The target is an RNA polymerase subunit H/Rpb5 C-terminal domain-containing protein from unclassified Candidatus Micrarchaeota.

Target sequence: MRKEPPLMHDVVPKHELLTPEEKEKLFGELKLAPANLPKIYSSDPALTLFGIKANLGDVIKITRVESTCTALHYRIVIE

Starting minibinder: GDAEIDRIVERAVKAYEAGKPIGVVLVPRDGEEDLGIYFEHGNYSAILFLDDPDDFDELEALLRSDAERQAKHNDYSQAEVDAAVDEFVSALSQ

The two are predicted to dock like this:
């Protein structure tokens, strides 16, 4: 039987679903157009890993904590 | 087969321990947990499930196919797809 390796879930950056209020703030205040955001499929396994059930048009915030900074990225859910 | 996949997992663990953005994860699906490899390079990231490929060449082909699929909807080129595949191969060739 295969030995279970240590699970390295911390290698996957945190994925969070934006609330409708956060989404509205993002597009209004930060002047980001939804069509210009990078895309993520609703079926992406990373969403399942973080317990997110996303619909078309939802926005996912991706947070990677690095040694000197925190990197934030946004992706819009498709298909 | 199973022995080849076990070696791929060992290599992924070593790459993770070396600080590379690659690692082994379990993803809950349909009441089960499926083993996958997380990988990222540039704007590309994916979790590739290990239940379908029989060896590293098949896993590499899965990565390339997924990266090309994502490139269709995102602002990155075939050159960036090629670079991600090359880094994946390099990370797991130790």
């Amino acid at each position: 039987m295969r030995k279970e390796p240590p699970l390295m879930h911390d290698v996957v950056p945190k994925h969070e679903l934006l609330t409708p209020e956060e989404k509205e703030k993002l597009f209004g205040e930060l002047k980001l157009a939804p069509a210009n955001l990078p895309k993520i499929y609703s079926s992406d396994p990373a969403l399942t890993l973080f317990g997110i059930k996303a619909n078309l048009g939802d926005v996912i915030k991706i947070t990677r904590v690095e040694s000197t900074c925190t990197a934030l990225h946004y992706r819009i859910v498709i298909e | 087969g199973d022995a080849e996949i076990d070696r791929i997992v060992e290599r992924a663990v070593k790459a993770y321990e070396a600080g590379k953005p690659i690692g082994v994860v379990l993803v809950p699906r349909d009441g089960e947990e499926d083993l996958g490899i997380y990988f990222e390079h540039g704007n590309y990231s994916a979790i590739l499930f290990l239940d379908d490929p029989d060896d590293f060449d098949e896993l590499e082909a899965l990565l390339r196919s997924d990266a090309e699929r994502q490139a269709k909807h995102n602002d990155y080129s075939q050159a960036e797809v090629d670079a991600a595949v090359d880094e994946f191969v390099s990370a797991l060739s130790q």

All structures and binding effects here are computed, and would take experiments to confirm.

## Y16L

Can leucine stand in for Y16 in the binder's first helix? Y16L is predicted to impair binding. Tyrosine packs against the target's M8 and V11 and hydrogen-bonds to D10, whereas leucine, shorter and without a hydroxyl, keeps only V11. Binder V24 and V25 also lose packing against target M8 and H9. The starting design remains the template, the best so far, on which each mutant is built.

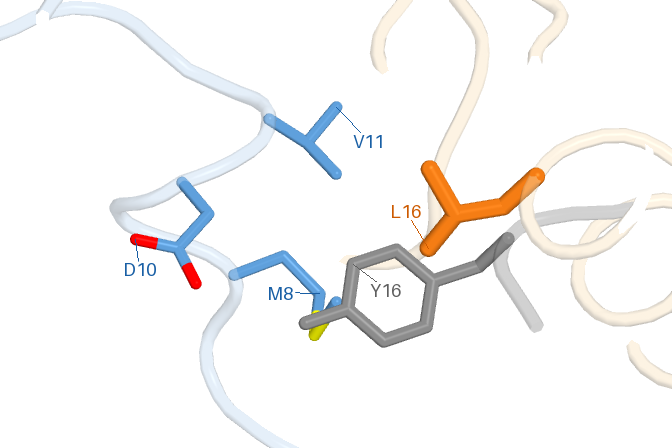
Y16L beside M8, D10 and V11, with the old side chain gray, the new one orange and target residues blue. Here and below, any dashes link polar atoms that lie close in one sampled model; some don't hold up in repeat predictions, and the text doesn't count them.

## V13Y

What does a larger side chain do one helical turn earlier? V13Y is predicted to be neutral. Valine only grazes the target's M8, while tyrosine lies against P5, P6 and M8. The ring apparently fits, but the added contact brings no clear gain, so it is not kept.

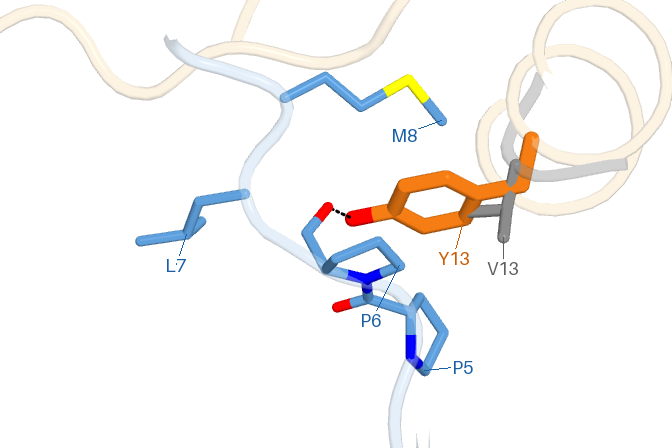
V13Y with target P5, P6, L7 and M8.

## V25M/N74D

What if the first strand gains a methionine and a loop gains an acid? With V25M/N74D, predicted affinity is much lower, and no reliable complex emerges. In the template, V25 packs against the target's H9, and N74 hydrogen-bonds to the backbone of target K39. Methionine may crowd the strand, or aspartate may fail as a hydrogen-bond donor.

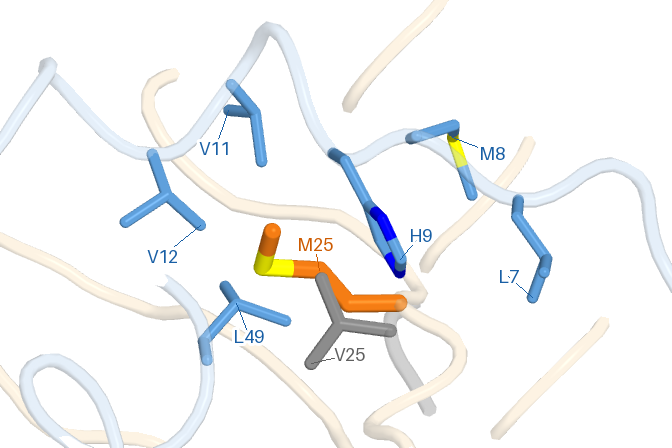
V25M laid onto the template's pose, near target H9, V12 and L49.

## D6F/V25A

How does a smaller residue at 25 fare alongside an aromatic in the first helix? D6F/V25A is predicted to be strongly deleterious, leaving the binder's placement uncertain. Phenylalanine cannot reproduce D6's salt bridge to the target's R2, and alanine offers target H9 less surface. Either loss could be responsible.

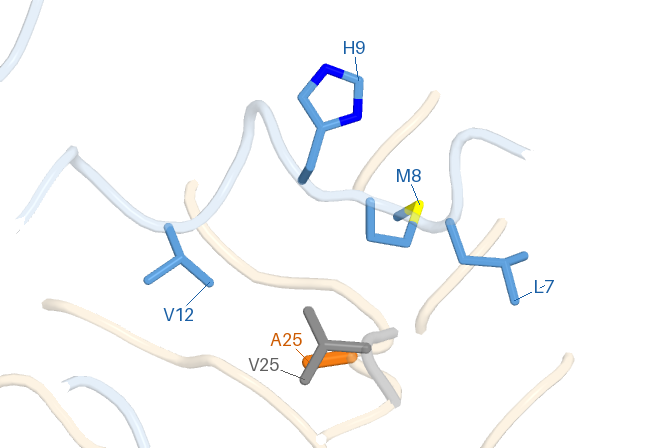
V25A with target L7, M8, H9 and V12.

## Y16L/R69Y

What happens when Y16L is paired with a tyrosine in the second helix? Y16L/R69Y is predicted to impair binding severely, and no convincing pose is found. R69 had rested against the target's Y41. Since Y16L alone does less damage, the stiff ring at 69 probably adds to it, at least in this combination.

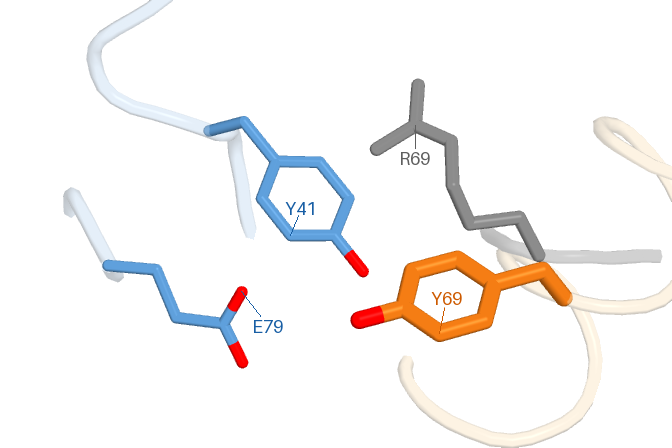
R69Y overlaid on the template's pose, beside target Y41 and E79.

## L26S/E40R

What comes of a serine in the first strand and a charge reversal in the second? The modelled interface improves with L26S/E40R, which becomes the template. Like leucine, S26 touches the target's L7 and makes a backbone hydrogen bond to H9. R40 gives up glutamate's salt bridge and packs against target R64 despite their like charges. These contacts do not explain the gain, and neither mutation can be credited alone.

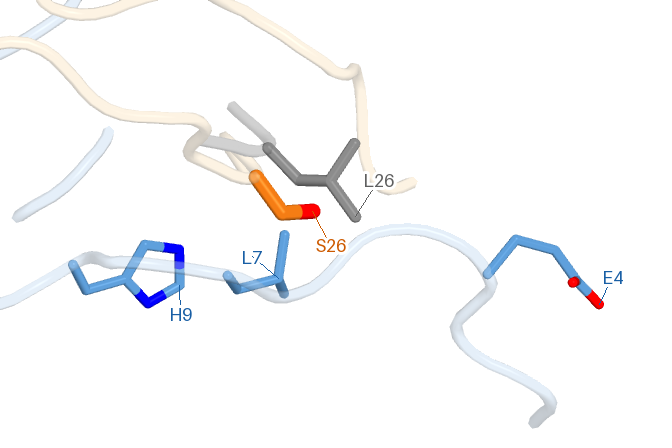
L26S with target E4, L7 and H9.

## D34R/P53V

Do positions without steady target contact matter? D34R/P53V, in the second strand and a loop, is predicted to be beneficial and is carried forward. Neither new residue holds a steady contact either. Altered charge or loop flexibility might help indirectly, but that is conjecture.

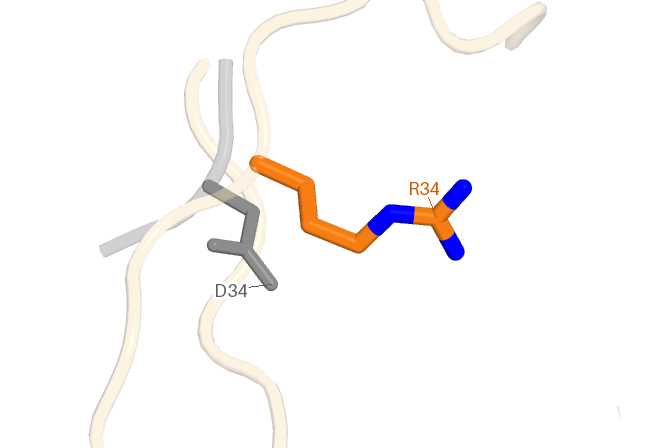
D34R, with no target residue close enough to draw.

## I22W/I47F

How does the binder's sheet respond to two aromatics? With I22W/I47F, the modelled interface deteriorates sharply. W22 only brushes the target, as isoleucine did, while F47 adds target V12 and L49 to the existing packing on P45 and A46. Some contacts appear elsewhere, but binder H73 loses its hold on target Y41, and binder N43 its bond to R75. The added bulk may shift the whole binder.

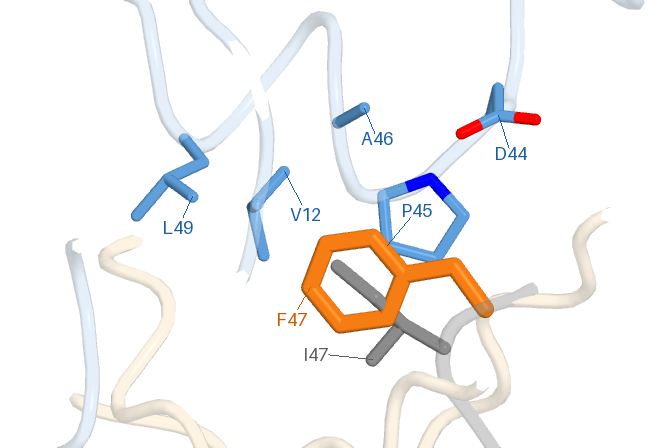
I47F among target V12, D44, P45, A46 and L49.

## V27F/R40K

What about a ring in the first strand, with lysine at 40? Predicted affinity is far lower for V27F/R40K. Valine packs on the target's T48, and phenylalanine also reaches P45 and L49, but binder S26 loses contact with target L7. K40 meets target R64 much as arginine does. The ring may pry the strand away, though the lysine's role cannot be separated.

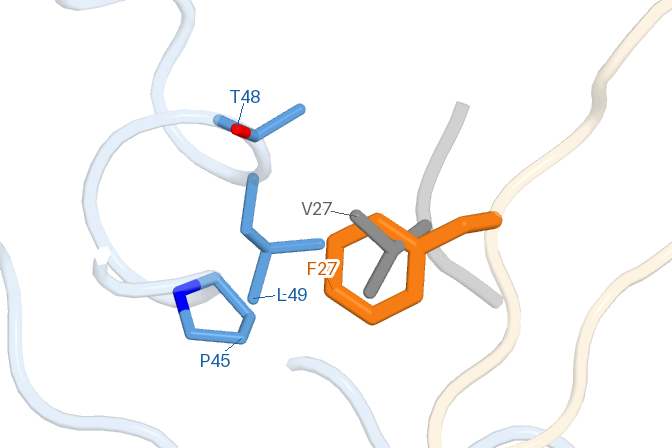
V27F against target P45, T48 and L49.

## L50Y

What does tyrosine do in the loop after the third strand? L50Y is predicted to improve binding and joins the template. Leucine had no steady contact, whereas Y50 makes a backbone hydrogen bond to the target's R2. Binder D2 also gains packing on target M1 and R2 and a hydrogen bond to M1's backbone. The tyrosine may help settle the target's N-terminal tail against the binder.

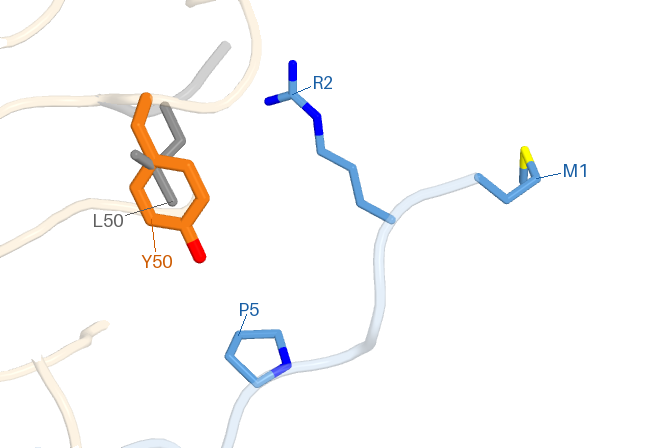
L50Y near target M1, R2 and P5.

## V24I/V25S

Can the first strand's adjacent valines be exchanged? V24I/V25S is predicted to be highly deleterious. I24 preserves the packing on target P5 and M8 and the backbone pairing with M8. S25, however, no longer packs on target H9, and binder S26 loses its backbone bond to that residue. This points toward the small, polar serine, although it is not tested alone.

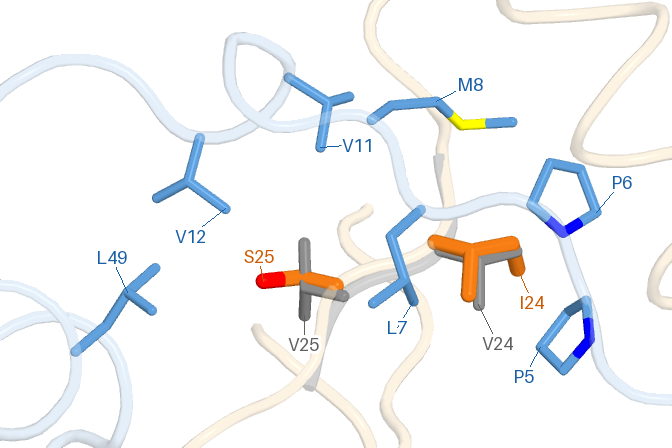
V24I/V25S with target P5 through M8, V11, V12 and L49.

## R69Q

Does position 69 need its charge? R69Q leaves predicted affinity about the same. Glutamine, like arginine, packs against and hydrogen-bonds to the target's Y41, suggesting that a flexible polar side chain is enough. The template keeps arginine.

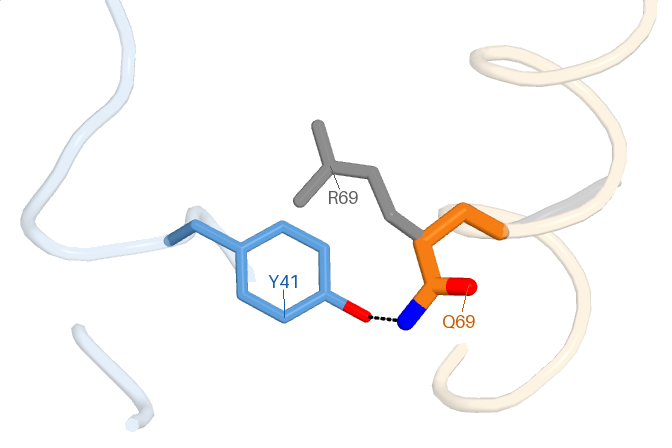
R69Q beside target Y41.

## G42Y

What follows when a loop glycine becomes tyrosine? G42Y is predicted to be neutral and is not adopted. Both residues merely skim the target's R64, so the ring seems to find little to engage.

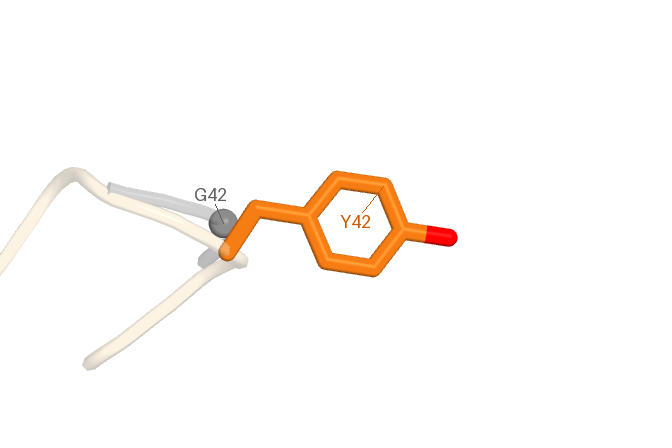
G42Y, with no target residue near enough to show.

## D6T/S45G

How do a threonine in the first helix and a glycine in the third strand fare? The modelled interface deteriorates badly with D6T/S45G, and no dependable pose remains. In the current template, D6 packs on the target's R2 and K3 and hydrogen-bonds to K3's backbone, while S45 hardly reaches target R75. Losing the acid could release the basic tail, or glycine could loosen the binder's sheet.

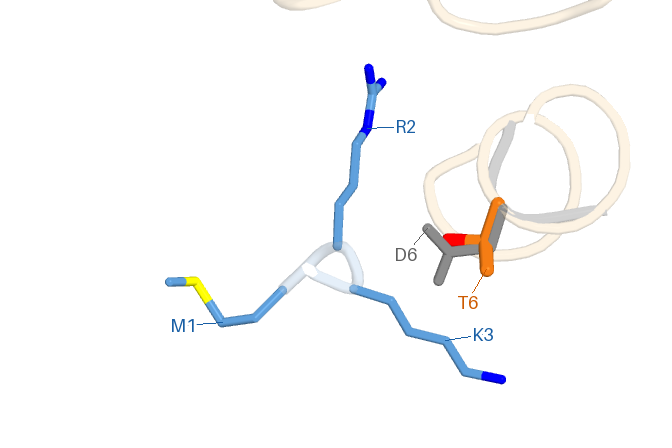
D6T placed on the template's pose, with target M1, R2 and K3.

## L35S/I47L

What if the second strand loses a leucine and the third gains one? L35S/I47L is predicted to impair binding greatly. Serine gives up the packing on target P5, and L47 keeps P45 but loses A46. Binder D2 also loses packing on target M1 and R2 and its bond to M1. Thinner hydrophobic contact at either site could be the cause.

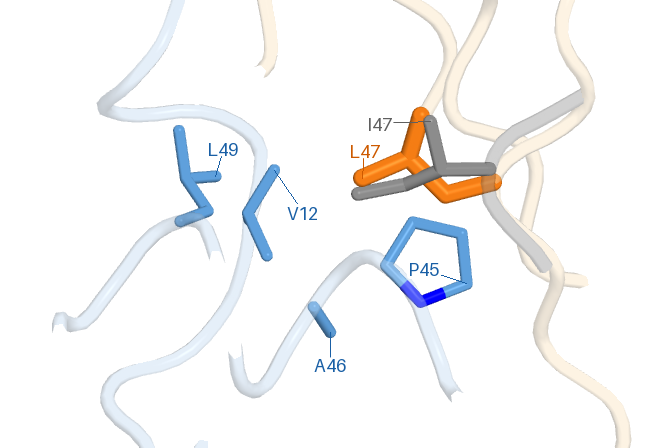
I47L with target V12, P45, A46 and L49.

## G23R/R69M

What is the effect of arginine in the first strand with methionine at 69? For G23R/R69M, predicted affinity is much lower, with no trustworthy complex. G23 lies just by the target's M8 and V11, where arginine may lack room. Methionine could also alter the fit against target Y41, so the cause stays open.

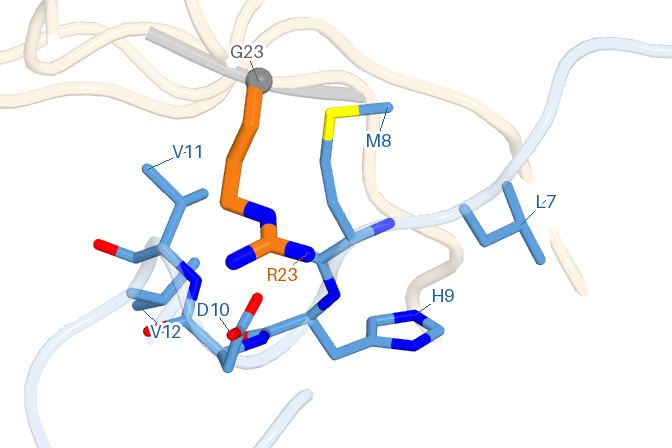
G23R superimposed on the template's pose, beside target L7 through V12.

## What the target wants

The best design is L26S/D34R/E40R/L50Y/P53V. Its modelled interface is confident, and it is predicted to bind far better than the start.

Final sequence: GDAEIDRIVERAVKAYEAGKPIGVVSVPRDGEERLGIYFRHGNYSAILFYDDVDDFDELEALLRSDAERQAKHNDYSQAEVDAAVDEFVSALSQ

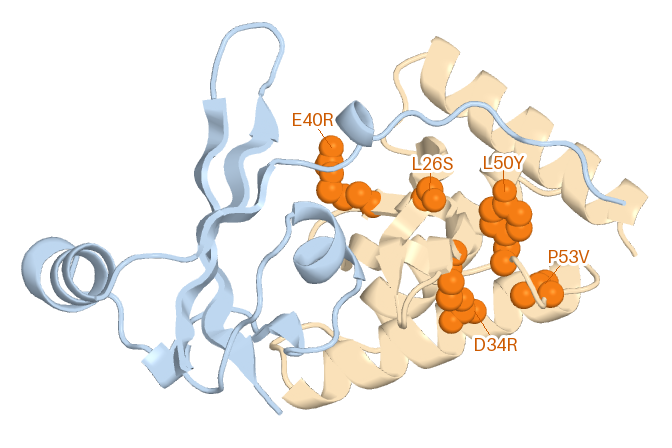
The final complex, target pale blue and binder pale orange, with changed side chains as orange spheres.

The predictions favor a binder strand that runs along target L7 to H9, with backbone bonds from positions 24 and 26, valine at 25, and tyrosine at 16 reaching M8, D10 and V11. The target's basic tail is met by the binder's acidic D2, D6 and D54, with Y50 and L35 alongside.

Binder V27, I47 and F49 cover the target's P45, A46 and T48, where moderate, branched hydrophobics at 27 and 47 appear preferable. Around target K39 and Y41, the models favor side chains that both pack and hydrogen-bond: H73, N74, and arginine or glutamine at 69.

The predictions argue against adding bulk on the sheet's contact face or replacing D6, V25 or I47, though that evidence comes from paired mutations. Extra contacts alone do not promise higher predicted affinity, and the salt bridge to target R64 appears dispensable.